Reading the interface of a minibinder against ribosomal protein eL33

A histidine, able both to stack and to form hydrogen bonds, sits near the N terminus of the target, large ribosomal subunit protein eL33 from Thermoprotei. Around it lies a site of strands and loops that mixes basic and nonpolar side chains. Every structure and outcome here is a computational prediction, and none comes from an assay.

Target sequence: MSEQQTKHIRGVIMGYRRGSNTQYNNQVLVKVFIEPKLVGTLVGAKVIASDRYGNVYRGKIIRIHSFNKSIAVVVFKPNIPGQMIGQLVTIIPRR

Starting binder, 94 residues: SLSDEEIEGIARELLANPNLERIRAAARLAGGIKDKERKLRTGGAILVALARLGSGDPKVPDLMIDTVYLIAEPDDDIDEVVDRMVEYAQEANQ

The predicted pose of the binder on its target:
Amino acid sequence: MSEQQTKHIRGVIMGYRRGSNTQYNNQVLVKVFIEPKLVGTLVGAKVIASDRYGNVYRGKIIRIHSFNKSIAVVVFKPNIPGQMIGQLVTIIPRR
Amino acid sequence: SLSDEEIEGIARELLANPNLERIRAAARLAGGIKDKERKLRTGGAILVALARLGSGDPKVPDLMIDTVYLIAEPDDDIDEVVDRMVEYAQEANQ
């Protein structure tokens, strides 16, 4: 294998981002399975979520919610349904 | 060597009865498609097959990443490849 291996990065949907009295339905907290020191490199990365019916959703990491816990804020278009909390998502690293 | 039409046909057959090995084979074949729109469309079909296989297996997101990079040509913007593949996936799943 050459030095061109693709890095596999997974995440899990933790829930919707919430303010003090507001839920932001288009903003989702995603736990990213990567070393905390590297999570900042993923800002701007594309995210793919999907369900068992073949529906595919695209998102983008807009910022890091917690560097220590490797939690990113992801905006999805279209909004993901609430039953997707706990589902794995795909994080597409930039090259 | 196989034409783009022949590659798409074989990929479609592999995706009709999908498992991880058949989808991986379809992704590797799709990397050889020369016409960019056919390549992206086949990439979209692979995303749908992976979605239906289920999100509980971590090999599913791994293969989605691999597929994006097999479809992407060296100078492509990865963000645009993802967007185009997802658009084709949404069309295919209607």
């Amino acid at each position: 294998m050459s030095e061109q291996q693709t890095k596999h990065i997974r995440g899990v949907i933790m829930g919707y981002r919430r303010g003090s009295n507001t839920q932001y339905n288009n903003q989702v907290l995603v736990k990213v399975f990567i070393e905390p020191k590297l999570v900042g490199t993923l800002v701007g990365a594309k995210v793919i979520a999907s369900d068992r019916y073949g529906n595919v959703y695209r998102g983008k990491i807009i910022r890091i919610h917690s560097f220590n816990k490797s939690i990113a804020v992801v905006v999805f278009k279209p909004n993901i349904p609430g039953q997707m909390i706990g589902q794995l998502v795909t994080i597409i690293p930039r090259r | 060597s196989l034409s783009d039409e022949e590659i798409e046909g074989i990929a479609r057959e592999l995706l009709a009865n999908p498992n991880l090995e058949r989808i991986r084979a379809a992704a590797r074949l799709a990397g050889g498609i020369k016409d960019k729109e056919r390549k992206l469309r086949t990439g979209g079909a692979i995303l749908v097959a992976l979605a239906r296989l289920g999100s509980g297996d971590p090999k599913v997101p791994d293969l989605m990443i691999d597929t994006v990079y097999l479809i992407a040509e060296p100078d492509d913007d990865i963000d645009e490849v993802v967007d185009r593949m997802v658009e084709y996936a949404q069309e295919a799943n209607q």

The binder meets the target mainly through helices 4 and 5 and the loop between them. Each design is made from the reference, the best binder so far, and compared with it. Replaced residues always belong to the binder, and the partners they touch belong to the target.

Design 1. E73D+E87D shortens two acidic side chains. Loop residue Glu73 hydrogen-bonds through its backbone to target Arg95, and Glu87 in helix 5 forms a salt bridge with target Arg58. The variant is thought to be better able to bind, and becomes the reference. Both interactions survive, so the contacts do not explain the gain.

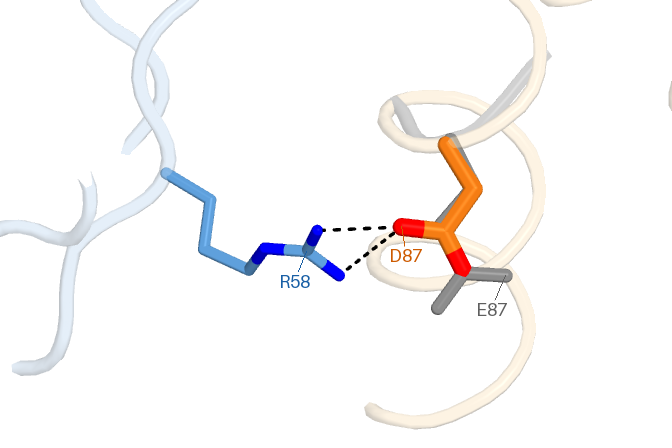
E87D beside target Arg58, with the old side chain gray, the new one orange and target residues blue. Here and below, any dashes link polar atoms that lie close in one sampled model; the text counts only contacts that most of the models share.

Design 2. In A51L+D73N, Ala51 of helix 3 rests against target Gly54, and Asp73 makes the backbone bond to Arg95. The predicted verdict is strongly destabilizing for binding. No reliable pose emerges. Leucine may be too bulky for this close approach, though its effect cannot be separated from that of Asn73.

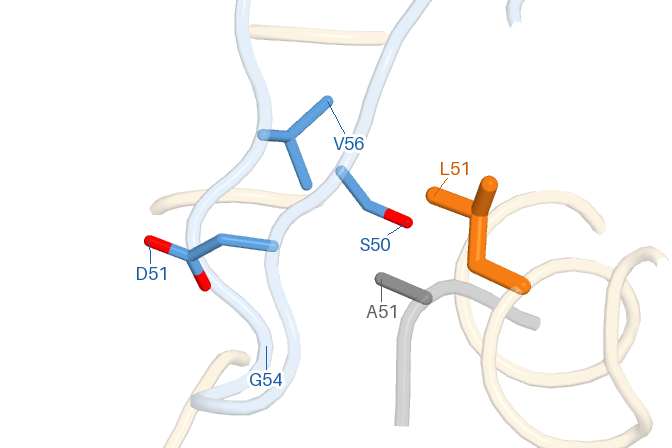
A51L with target Ser50, Asp51, Gly54 and Val56.

Design 3. S55K+D87E replaces a loop serine that hydrogen-bonds to target Gln87 and the aspartate paired with target Arg58. Following these replacements, the binder is predicted to bind less tightly. Lys55 finds no lasting partner, while Glu87 keeps the salt bridge. The lost hydrogen bond may matter, as may undoing part of design 1.

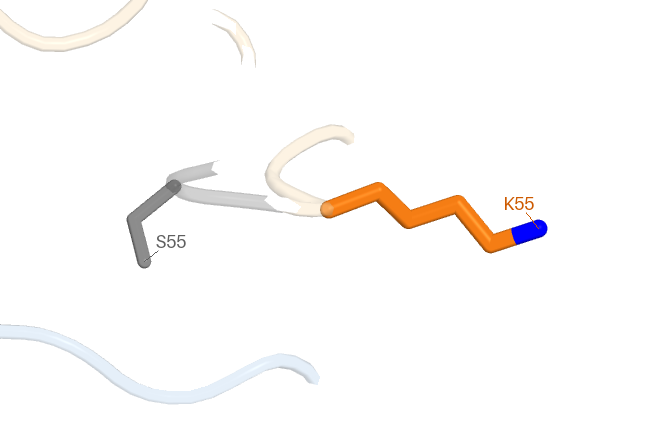
S55K, with the old binder laid onto the new pose and no target residue near enough to draw.

Design 4. Y69E+D87K alters Tyr69 in helix 4, which lies against target Arg95 and bonds to the backbone of Pro93 and Arg95, along with the Asp87 salt bridge. In this model, the pair leaves the binder much worse at binding. Glu69 pairs with Arg95, but Lys87 holds no contact. A positive charge facing target Arg58 is a plausible cost, on top of the lost tyrosine bonds.

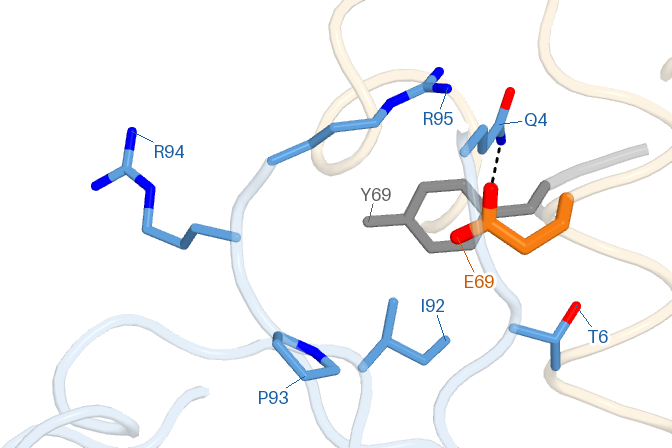
Y69E with target Ile92, Pro93, Arg94 and Arg95 among its neighbors.

Design 5. P58E+I65K changes two helix 4 residues: Pro58 touches target Arg10, and Ile65 sits against target His8, Ile9, Thr90 and Ile92. There is reason to expect much weaker binding. Glu58 gains a salt bridge to Arg10, while Lys65 reaches the Gln5 backbone but leaves Ile9 and Thr90. A charge probably suits this largely nonpolar patch poorly.

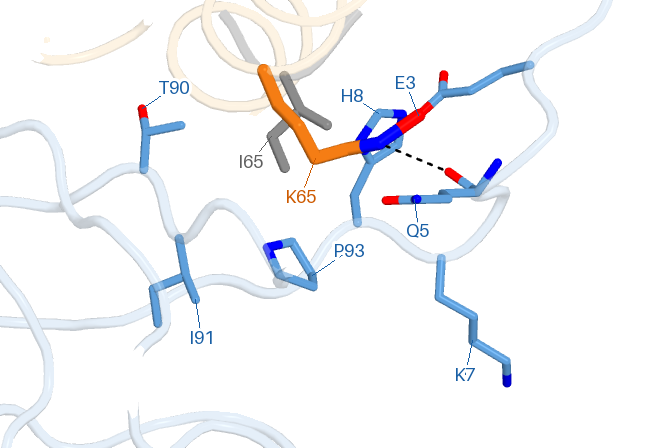
I65K with target Gln5, His8, Thr90 and nearby residues.

Design 6. In L47M+N93L, Leu47 of helix 3 touches target Ile48, and Asn93 at the end of helix 5 hydrogen-bonds to target Asn55 and the backbone of Tyr53 and Gly54. The variant is thought to be far less able to bind. Met47 only grazes Ile48, and Leu93 stays against the target without those bonds. This turn likely needs a polar partner.

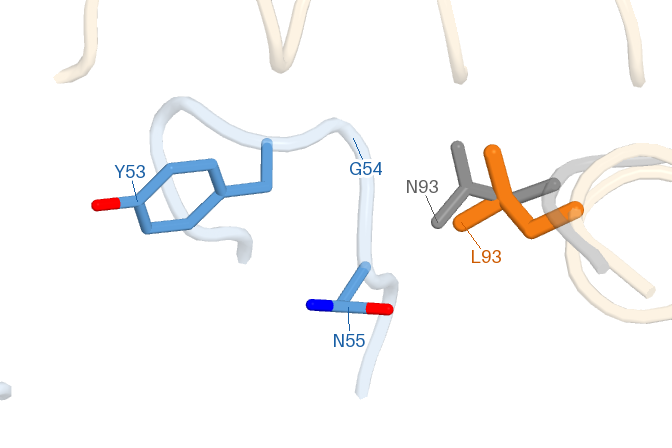
N93L beside target Tyr53, Gly54 and Asn55.

Design 7. P61A+D73S replaces Pro61 in helix 4, which contacts target Arg10 and Thr90, and Asp73 in the loop. The computed verdict is destabilizing for binding. Ser73 retains the backbone bond to Arg95, but Ala61 no longer reaches Thr90, suggesting that it is too small.

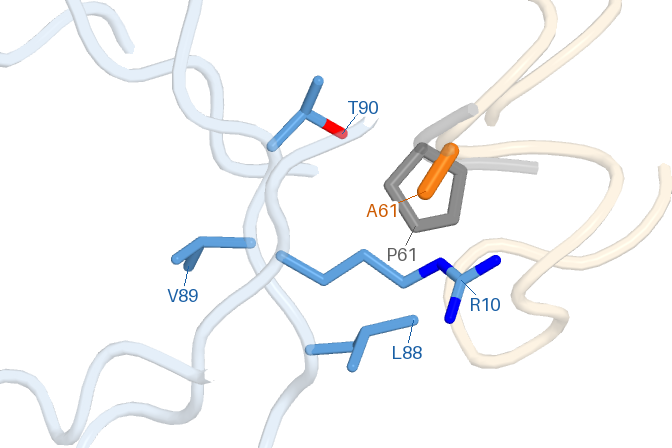
P61A with target Arg10, Leu88, Val89 and Thr90.

Design 8. D62S+D66S exchanges two helix 4 aspartates that both hydrogen-bond to target His8; Asp62 also pairs with target Arg10. After this change, the binder is expected to bind much less tightly. Ser62 merely brushes His8, and Ser66 has no stable contact. Serine, short and uncharged, apparently cannot sustain this polar network.

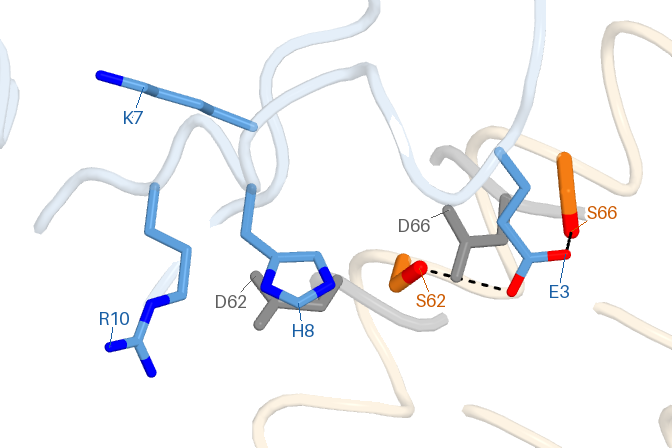
D62S+D66S with target Glu3, Lys7, His8 and Arg10.

Design 9. P61V+D73E again changes the proline on target Arg10 and Thr90 and the aspartate bonded to Arg95. In this model, the binder appears much worse at binding. Val61 adds contact with Leu88 and a backbone bond to Thr90, and Glu73 keeps its bond. Binder Leu47 and Met64 both leave target Ile48, which may contribute, but the contacts hardly explain so large a drop.

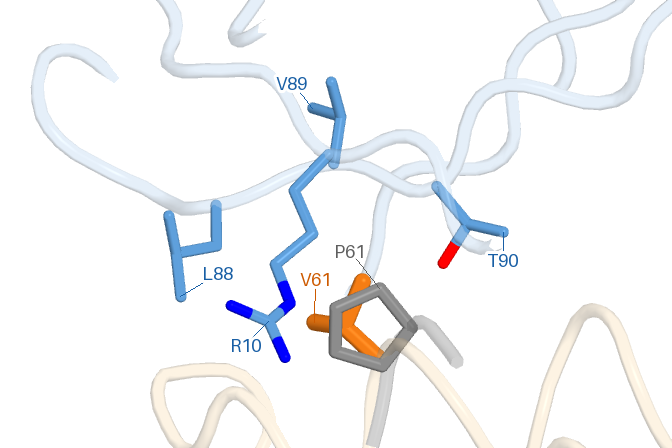
P61V with target Arg10, Leu88, Val89 and Thr90.

Design 10. D57I+D62G replaces loop residue Asp57, which scarcely meets target Leu88, and Asp62, the partner of His8 and Arg10. We have reason to expect weaker binding. Ile57 makes no lasting contact, and Gly62 loses both the hydrogen bond and the salt bridge. Together with design 8, this points to a need for the carboxylate at 62.

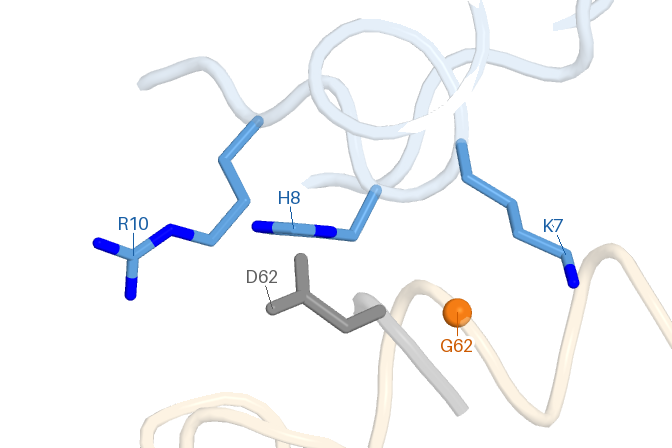
D62G with target Lys7, His8 and Arg10.

Design 11. V82G+D87Q alters helix 5, where Val82 nestles among target Lys46, Ile48 and Ile92 and Asp87 pairs with Arg58. The variant is thought to be much less able to bind. It has no dependable pose. Glycine would leave a gap and loosen the helix, and glutamine cannot form a salt bridge, so either could be responsible.

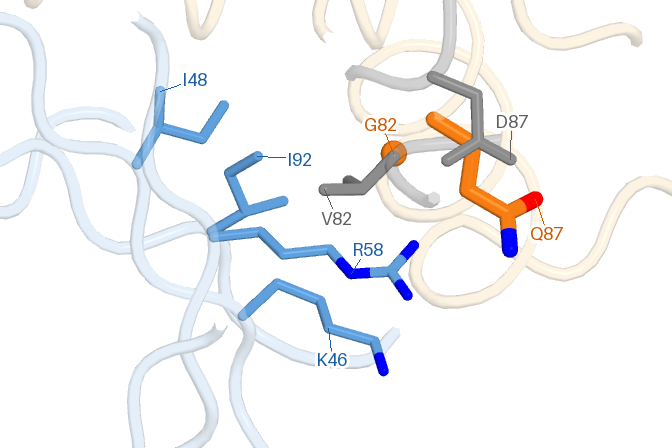
V82G+D87Q with target Lys46, Ile48, Arg58 and Ile92.

Design 12. P61V+I65F changes the proline on target Arg10 and Thr90 and the isoleucine on His8, Ile9, Thr90 and Ile92. The predicted verdict is stabilizing for binding, and this becomes the reference. Val61 lies along target Leu88, Val89 and Thr90, with a backbone bond to the last. Phe65 gives up Ile9 but spans His8 and Thr90 through Pro93. Since Val61 also appears in design 9, the broad ring is the likelier source of the gain, although it is never tested alone.

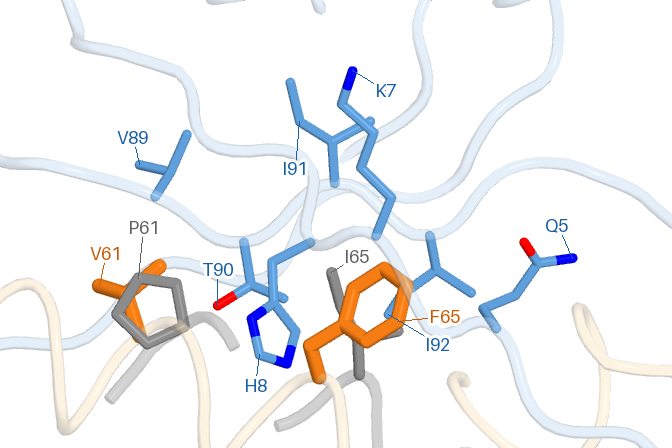
P61V+I65F with target His8, Val89, Thr90, Ile91, Ile92 and nearby residues.

Design 13. In L47F+D73A, Leu47 now touches target Val56, and Asp73 still bonds to Arg95. Following these replacements, the binder is predicted to bind about as tightly as the reference, which stays in place. Phe47 adds target Ile48, while binder Phe65 and Tyr69 lose their contacts with target Pro93, perhaps offsetting it. Ala73 keeps its bond, as a backbone interaction allows.

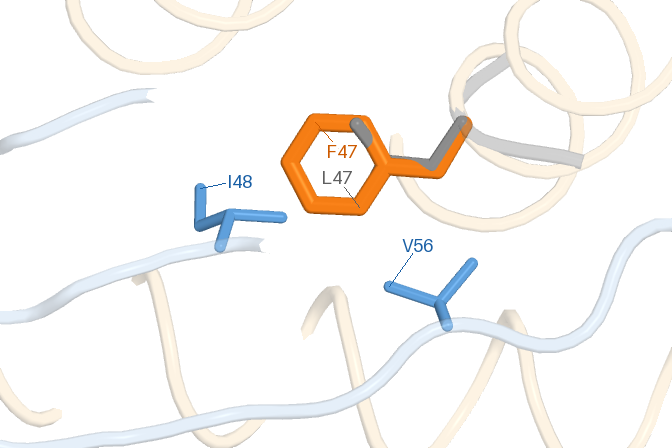
L47F beside target Ile48 and Val56.

Design 14. Y69Q+D79Y replaces Tyr69, which touches target Ile92 and bonds to the Pro93 backbone, and Asp79 in helix 5, which rests on target Lys46. In this model, the binder appears better at binding, and it becomes the reference. Gln69 makes only glancing contact. Tyr79 lies against target Gly44, Ala45, Lys46, Pro93 and Arg94, hydrogen-bonding to the backbone of Ala45 and Arg94. Binder Asp77 also gains a salt bridge to Arg94. Joining two target segments with one ring probably outweighs the loss at 69.

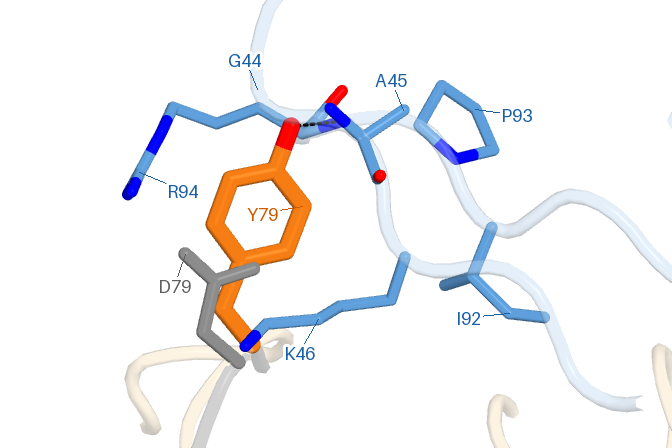
D79Y with target Gly44, Ala45, Lys46, Ile92, Pro93 and Arg94.

Design 15. V68F+Q69H enlarges Val68 in helix 4, which sits on target Ile92, and replaces the lightly engaged Gln69. There is reason to expect weaker binding. Both new rings touch Ile92, and Phe68 reaches Ile48, but binder Phe65 loses target Pro93 and binder Ala72 loses its bond to Arg95. The added bulk may displace its neighbors.

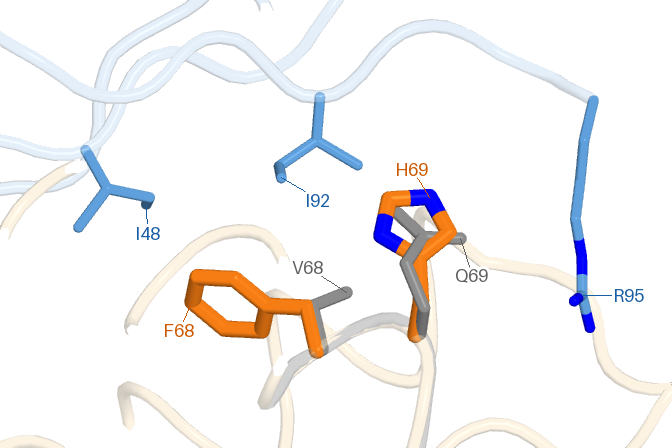
V68F+Q69H with target Ile48, Ile92 and Arg95.

Design 16. In V48Y+V82I, Val48 of helix 3 only skims target Gly54, and Val82 contacts Lys46, Ile48 and Ile92. The variant is thought to be far less able to bind. Tyr48 settles against Gly54 and Ile82 keeps the same partners, yet binder Val61 and Phe65 lose contacts. Extra bulk at either position may shift helix 4.

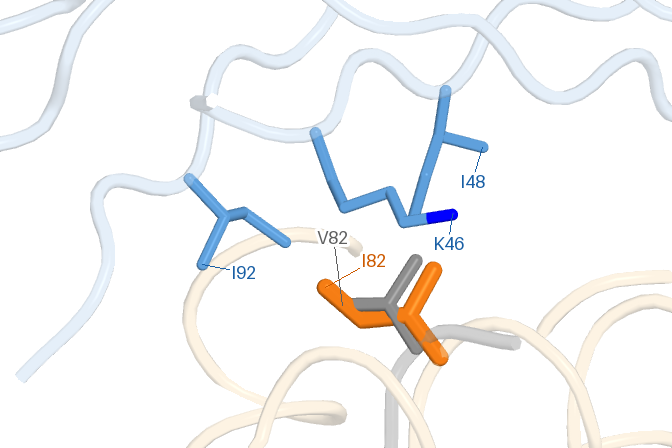
V82I with target Lys46, Ile48 and Ile92.

Design 14 is the best overall. It carries P61V+I65F+Y69Q+E73D+D79Y+E87D, has a confidently modelled interface, and is predicted to bind far better than the starting binder.

Final sequence: SLSDEEIEGIARELLANPNLERIRAAARLAGGIKDKERKLRTGGAILVALARLGSGDPKVVDLMFDTVQLIADPDDDIYEVVDRMVDYAQEANQ

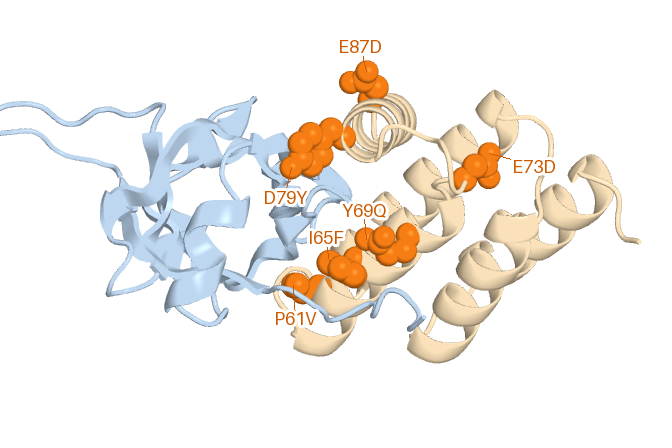
The final complex, with the target pale blue, the binder pale orange and side chains that differ from the start as orange spheres.

Because replacements come in pairs, the lessons for single positions are inferences. The predictions favor nonpolar coverage of the target surface from Leu88 to Pro93 by binder Val61 together with Phe65, with valines kept at 68 and 82. They favor a tyrosine at 79, which can both pack and bond to target backbone. Around this core they favor aspartates at binder 62 and 66 for target His8 and Arg10, acids at 83 and 87 for target Lys46 and Arg58, and asparagine at 93 for the target's Tyr53 to Asn55 turn. They disfavor lysine at binder 55, 65 or 87, loss of the side chain at 62 or 82, and added bulk at 48, 51, 68 or 82.